# Side-chain swaps in a nanobody against a DUF305 protein

The target is a DUF305 domain-containing protein from Geodermatophilaceae.

Target sequence: MAASVALSACSGGADPSSARSSTSVPAEATFNTADVTFAQSMIPHHEQAVEMADLVADRSTNPDVLDLAGRIQAAQGPEIDVLNGWLDSWGANNSDDTSGMAHSGMSGMMTEDDMSSLETASGVDFDRMWLQLMLEHHTGAVGMAQTEIADGEDPAAIALAQDIQSSQGAEITEMEQLLQSLSTQ

Starting nanobody, numbered sequentially along its chain: EVQLVESGGGLVQAGDSLRLSCTASGRTVSDFNVAWFRQAPGKEREFVSVIRVSFGSTDYADSVRGRFSISADSAKNTVYLQMNSLKPEDTAVYYCAVALIFLRGGYSDPDEYDHWGQGTQVTVSS

Predicted structure:
């Protein structure tokens, strides 16, 4: 049987995560609850990264920051589509499970105040703020990817998590170097 | 590598004020979250205050909220802790510390901080 899962809606309340786990994975499925959690959590995480990257063109003149933002948009936008496609094929209705996103307490996600601060900044001040926030944001994604690599079963989801760990790890190093270079200007 | 030097400690009476300074070299404080911690004899380091310098956002431990104020002067590469209405229980060695990011414990966890100053003694007599 293909990895089709009848995802029950997350109704909220004291037992939604337990009730959500009642959307059992079929016995012959090639994915597990860790794969579902990874996809559900990574989608809003990626969506925020794209939103952050969208702010750069009008606020920064630093060519390295502009280039990094473009790479983030190019990589993470298509990954959102892939993650949604998996949730659809697994029968894990992403519209009914916002508790997983909120419950995960995703490390590195920007607050509304952080986003407001970015939106009002420009130039070097924007670059420094953006790099600091995106650095935390990427570190959160690497953590989620490590959990999927350790606990997941779906080969495609594990492969994406490995790609995220490698590419965003490299971007973490790049952002640390960019931030330090601003300190010498 | 960033280095941190605290100053401004001393002996004062309850109700007095002090201003502590944390001056950085090697790197701008604007890159960091900068915090003050304190350690009384026989106790663990406890969080006092933090500033995210680029954003100007601040937070405080409940025990000092309303009495202490943290600020930054990026031109002097210095973070200040203004301590008003001092109490004997504020007696401690005060440390500044910096972190680029927080991973698991957030800003109140000393293990999240990468670099520390040597500390400055504050003694509040009753």
């Amino acid at each position: 049987m293909a990895a089709s899962v009848a995802l029950s809606a997350c109704s909220g309340g004291a037992d939604p995560s337990s009730a959500r786990s009642s959307t059992s994975v079929p016995a012959e499925a090639t994915f597990n609850t860790a794969d579902v959690t990874f996809a559900q959590s990574m989608i809003p995480h990626h969506e925020q990264a794209v939103e952050m990257a969208d702010l750069v063109a009008d606020r920064s003149t630093n060519p390295d920051v502009l280039d990094l933002a473009g790479r983030i948009q190019a990589a993470q936008g298509p990954e959102i589509d892939v993650l949604n496609g998996w949730l659809d094929s697994w029968g894990a209705n992403n519209s009914d499970d916002t508790s997983g996103m909120a419950h995960s307490g995703m490390s590195g996600m920007m607050t509304e105040d952080d986003m407001s601060s970015l939106e009002t900044a420009s130039g070097v001040d924007f670059d420094r703020m953006w790099l600091q926030l995106m650095l935390e944001h990427h570190t959160g994604a690497v953590g989620m990817a490590q959990t999927e690599i350790a606990d997941g079963e779906d080969p495609a989801a594990i492969a994406l998590a490995q790609d995220i760990q490698s590419s965003q790890g490299a971007e973490i190093t790049e952002m640390e170097q960019l931030l330090q270079s601003l300190s010498t200007q | 590598e960033v280095q941190l030097v605290e100053s401004g400690g001393g002996l004062v009476q309850a109700g007095d004020s002090l201003r502590l300074s944390c001056t950085a070299s090697g790197r701008t404080v604007s890159d960091f979250n900068v915090a003050w911690f304190r350690q009384a004899p026989g106790k663990e380091r406890e969080f006092v205050s933090v500033i995210r310098v680029s954003f100007g956002s601040t937070d405080y431990a409940d025990s000092v909220r309303g009495r202490f104020s943290i600020s930054a002067d990026s031109a002097k590469n210095t973070v200040y802790l203004q301590m008003n209405s001092l109490k004997p229980e504020d007696t401690a060695v005060y440390y500044c510390a910096v972190a680029l990011i927080f991973l698991r414990g957030g800003y109140s966890d000393p293990d999240e901080y990468d670099h520390w100053g040597q500390g400055t003694q504050v003694t509040v007599s009753s």

Every structure and binding outcome here is computed, not measured.

## Design 1: T28→S

Binder T28, in CDR1, rests against the target's S183. How does predicted binding shift, if at all, with T28→S?

Result: It shifts sharply downward, and the starting nanobody remains the current lead. No reliable pose emerges. Serine keeps the hydroxyl, so threonine's methyl group may matter for packing or loop shape.

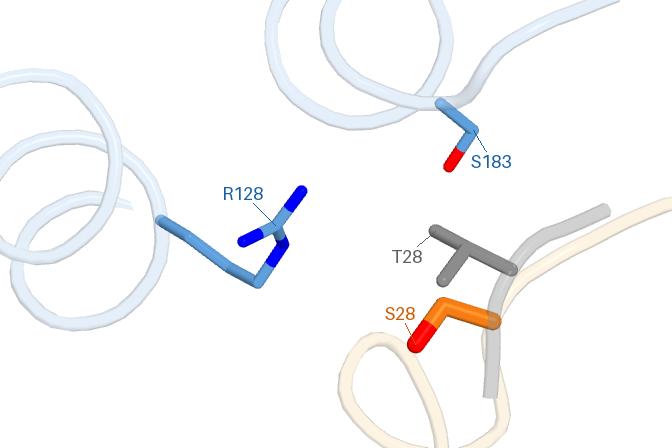
T28→S near target R128 and S183, with the old side chain gray, the new one orange and target residues blue. Dashes in these pictures mark polar contacts in a single prediction; the text counts only contacts that most of the models share.

## Design 2: D31→L

Binder D31, in CDR1, forms a salt bridge with target R128, touches L179, and hydrogen-bonds to S183 and, through the backbone, Q132. Is D31→L expected to strengthen, weaken or preserve binding?

Result: It weakens binding greatly, by this estimate, and is dropped. The binder cannot be placed with confidence. Leucine may give up aspartate's polar contacts without finding a substitute in this sequence.

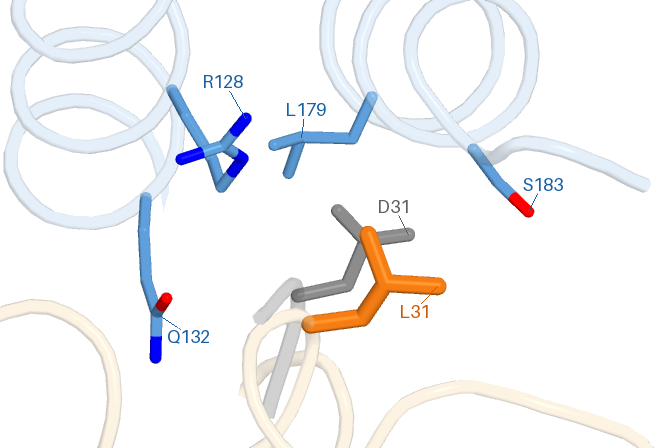
D31→L beside target R128, Q132, L179 and S183.

## Design 3: R52→K

Binder R52, in CDR2, forms salt bridges with target D114 and E136. Would R52→K make a stronger or weaker candidate?

Result: Neither; predicted binding is about equivalent, and R52 stays. Lysine pairs with the same acidic residues, suggesting that a positive charge on a long side chain is what counts.

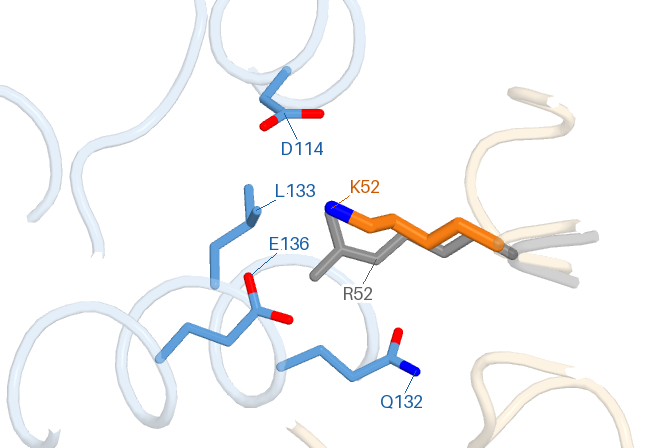
R52→K among target D114, Q132, L133 and E136.

## Design 4: S30→R and L100→I

Binder S30, in CDR1, lies against target R128 and makes a backbone hydrogen bond to Q132. Binder L100, in CDR3, grazes target L179. Would S30→R with L100→I bind better or worse than the current lead?

Result: Better, as modelled, and both swaps carry forward. R30 keeps serine's contacts but brings a like charge near target R128, while I100 brushes target L135 and L179. The binder loses D31's backbone bond to Q132 and R52's bridge to D114. These contacts do not explain the gain, and neither swap can be credited alone.

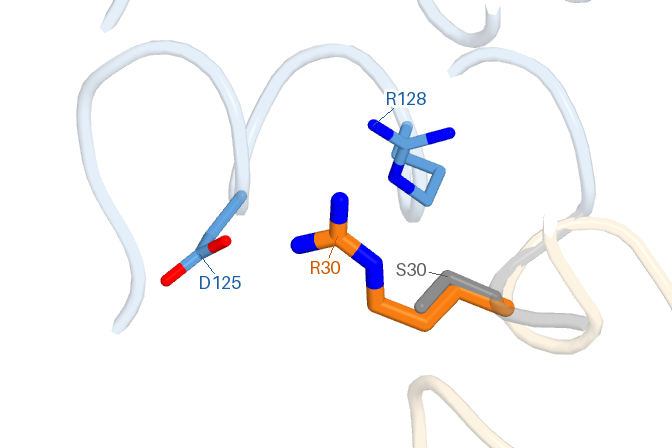
S30→R near target D125 and R128.

## Design 5: D31→E

Binder D31 still pairs with target R128, touches L179 and hydrogen-bonds to S183. In which direction does D31→E push predicted binding?

Result: Steeply downward, so D31 stays. The prediction yields no dependable pose. Glutamate keeps the charge, so its extra length may spoil the local geometry.

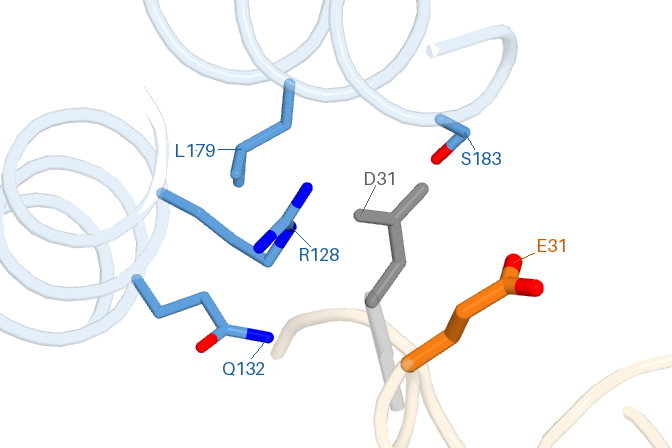
D31→E with target R128, Q132, L179 and S183.

## Design 6: D31→I

D31→I puts a branched hydrocarbon where the binder's aspartate meets target R128, L179 and S183. Does computed binding shift, and which way?

Result: It shifts far downward, and the current lead stands. The binder's placement is uncertain. As with leucine, lost polar contacts may go uncompensated in this sequence.

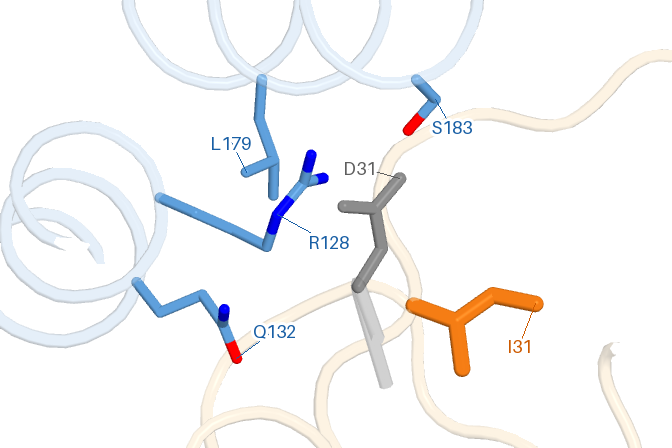
D31→I laid onto the earlier design's pose, near target R128, Q132, L179 and S183.

## Design 7: T28→L

Binder T28 sits against target S183. Does T28→L strengthen, weaken or preserve predicted binding?

Result: It weakens it, and T28 stays. Leucine still touches S183. Binder R52 regains its bridge to target D114, while binder I101 loses contact with target E136. Since serine also fares poorly, threonine's small, branched shape may suit this loop.

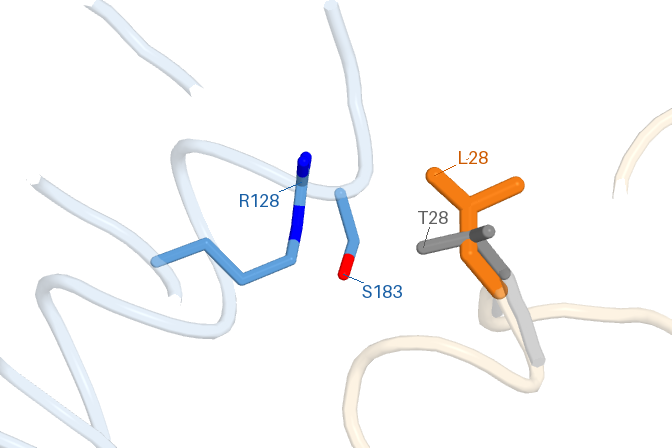
T28→L near target R128 and S183.

## Design 8: R30→M

Binder R30 lies against the target's similarly charged R128 and makes a backbone hydrogen bond to Q132. Would R30→M make a stronger or weaker candidate?

Result: Stronger, the prediction suggests, and it becomes the current lead. Methionine keeps the packing and the backbone bond. It probably helps by offering a long side chain without the charge repulsion.

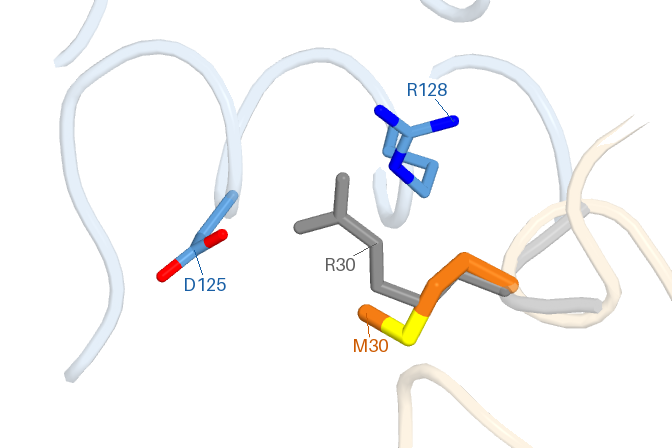
R30→M beside target D125 and R128.

## Design 9: D31→E and I101→R

Binder D31 engages target R128, L179 and S183, while binder I101, in CDR3, nestles against target L135, E136 and T139. Would D31→E with I101→R bind better or worse than the current lead?

Result: Far worse, as computed, and neither swap is kept. No trustworthy pose appears. D31→E was already damaging alone in an earlier lead, so the effect of I101→R remains unknown.

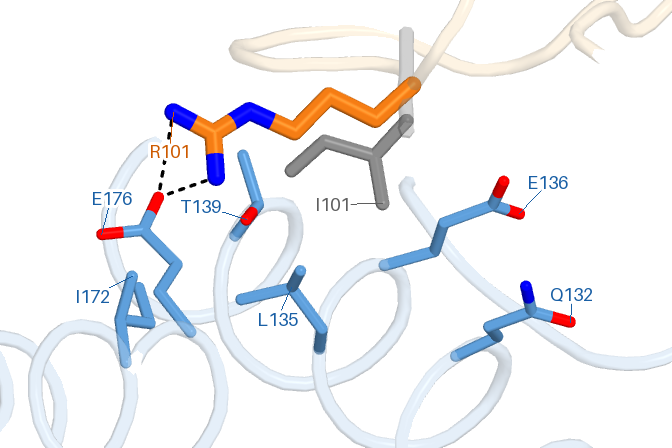
I101→R among target Q132, L135, E136, T139, I172 and E176.

## Design 10: R52→N

In the current lead, binder R52 forms a salt bridge with target E136. Which way does R52→N push modelled binding?

Result: Strongly downward, so arginine remains. The prediction settles on no clear pose. Asparagine is short and neutral, and probably cannot replace the charge pairing that lysine preserves.

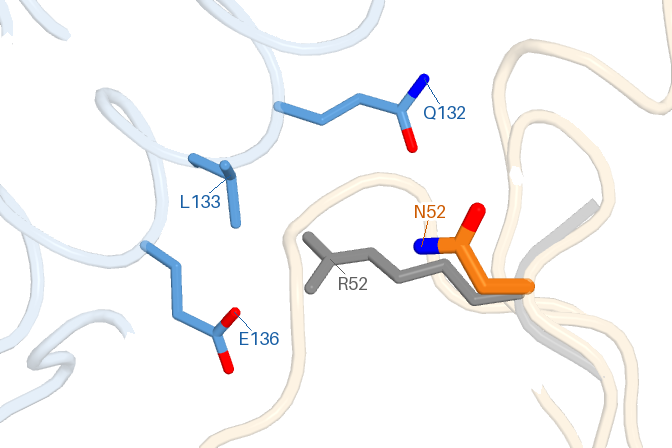
R52→N laid onto the earlier design's pose, near target Q132, L133 and E136.

## Design 11: F55→M

Binder F55, in CDR2, presses against target S117, M129 and L133. How, if at all, does F55→M shift predicted binding?

Result: It shifts far downward, and F55 stays. Methionine touches the same target residues plus D114. Binder D31 regains its backbone bond to target Q132, and binder I100 loses target L179. The contacts alone do not explain so large a drop; a rigid ring may fill this largely hydrophobic patch better than a flexible chain.

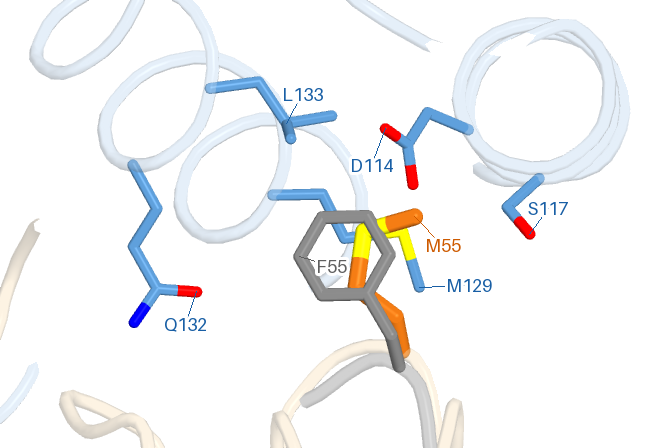
F55→M among target D114, S117, M129, Q132 and L133.

## Design 12: R52→W

R52→W places a large aromatic ring where the binder's arginine pairs with target E136. Is binding expected to strengthen, weaken or hold?

Result: It weakens severely, by this estimate, and the swap is discarded. There is no convincing pose to inspect. Together with the lysine and asparagine results, this suggests that bulk cannot stand in for positive charge.

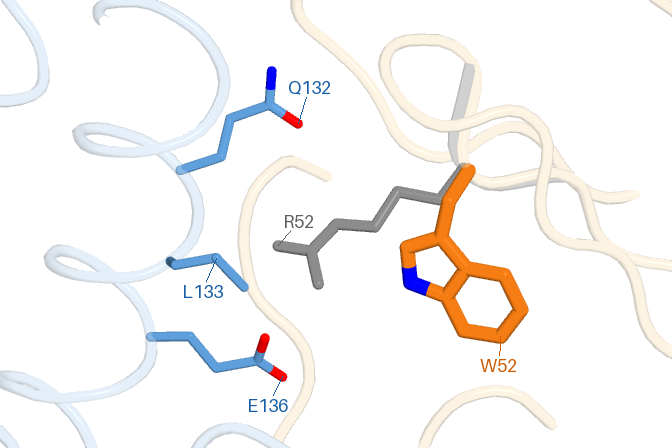
R52→W laid onto the earlier design's pose, beside target Q132, L133 and E136.

## Design 13: S54→L and R104→Q

Binder S54, in CDR2, hydrogen-bonds to target Q132, and binder R104, in CDR3, just reaches target M106. Would S54→L with R104→Q make a stronger or weaker candidate?

Result: Weaker, by prediction, and both swaps are dropped. L54 trades the hydrogen bond for packing against target R128 and M129, Q104 makes no lasting contact, and binder M30 parts from R128. Losing the Q132 bond is a plausible cause, though the swaps' effects cannot be separated.

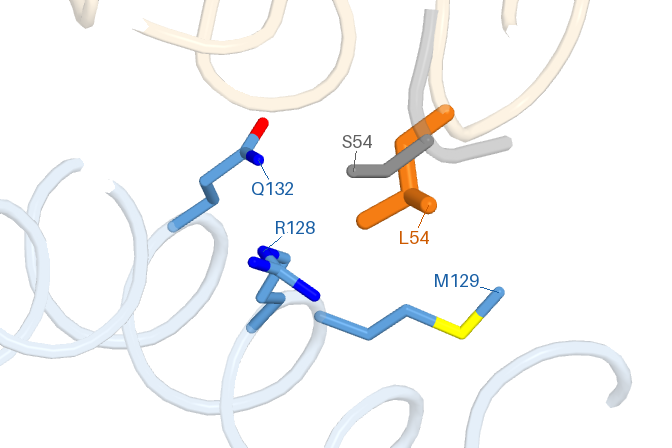
S54→L near target R128, M129 and Q132.

## Design 14: D31→I

Binder D31, now next to M30, pairs with target R128, touches L179 and hydrogen-bonds to S183. Would the D31→I variant bind better or worse than the current lead?

Result: Far better, as modelled, and it takes the lead. The pose shifts, setting I31 against target L135 and E176. Binder R27 leaves target Q180 and gains a salt bridge with E176. Binder M30 gains target L179 and S183 but loses its backbone bond to Q132, and binder T28 leaves target S183.

Design 6 differs only in having R30, so the neighbor decides this swap's predicted effect. Methionine may allow a more hydrophobic fit that arginine does not.

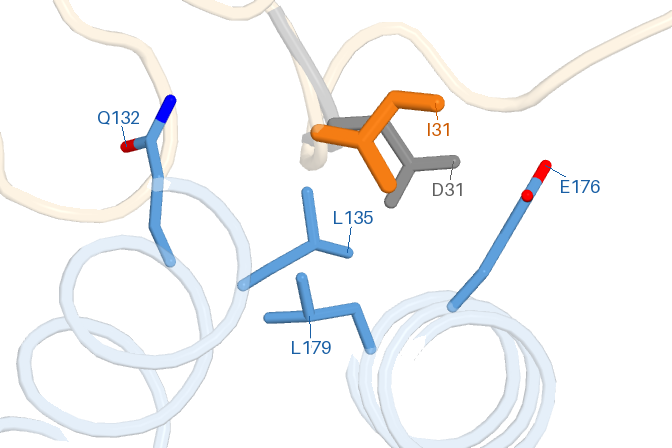
D31→I with the old binder laid onto the new pose, near target Q132, L135, E176 and L179.

## Design 15: S54→Y

Binder S54 now touches target R128 and Q132, with a backbone hydrogen bond to Q132. In which direction does S54→Y push computed binding?

Result: Sharply downward, so serine stays. Tyrosine contacts target R128, M129 and Q132 and hydrogen-bonds to the M129 backbone. Binder I100 gains target L135, but binder M30 loses R128, L179 and S183. The bulky ring may lever CDR1 out of position.

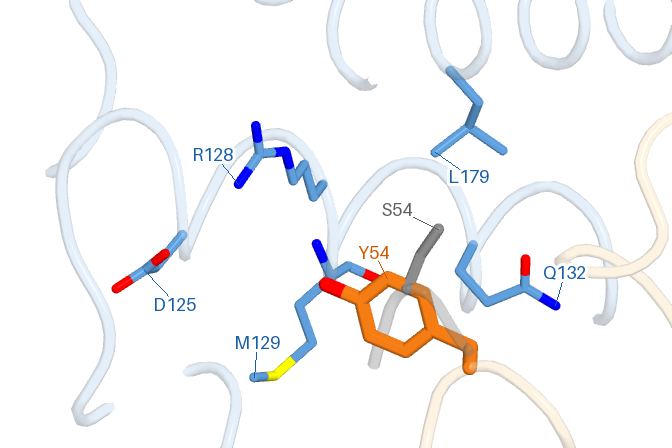
S54→Y among target D125, R128, M129, Q132 and L179.

## The final design

Design 14 is the best overall. It carries S30→M, D31→I and L100→I, and is predicted to bind far better than the start, with a confidently modelled interface.

Final sequence: EVQLVESGGGLVQAGDSLRLSCTASGRTVMIFNVAWFRQAPGKEREFVSVIRVSFGSTDYADSVRGRFSISADSAKNTVYLQMNSLKPEDTAVYYCAVAIIFLRGGYSDPDEYDHWGQGTQVTVSS

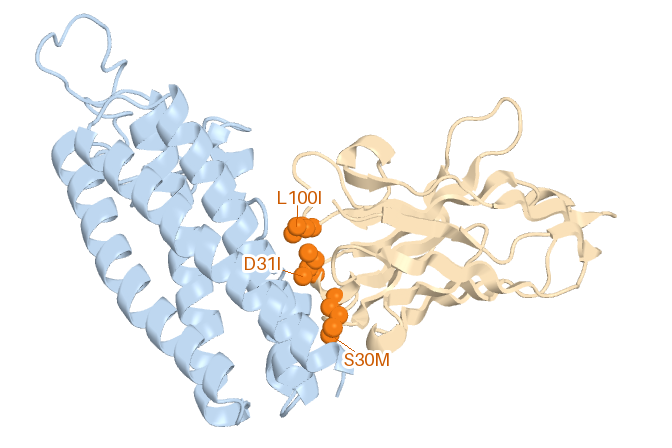
The whole final complex, with the target pale blue, the binder pale orange and side chains that differ from the start as orange spheres.

## What this target wants from a binder

The modelled site is mostly helical. Target Q132 hydrogen-bonds to the binder's backbone at F32, V53, S54 and F55, while target E136 engages binder N33, R52 and I101. Binder I100 and I101 also cover target T139, though neither position is tested alone.

In CDR2, the predictions favor a long, positive side chain at 52, facing target D114 and E136, and phenylalanine at 55, against target M129 and L133. Position 54 seems to need a small residue such as serine.

In CDR1, they favor threonine at 28 and the hydrophobic pair M30 and I31, lying on target L179 and L135 respectively, in a pose where binder R27 pairs with target E176.

They disfavor neutral residues at 52, bulk at 54, methionine at 55, and serine or leucine at 28. At 31, glutamate fares poorly, as do leucine and isoleucine beside R30. Isoleucine is favored only once M30 is present, so a rejected swap can deserve another try after its neighbor changes.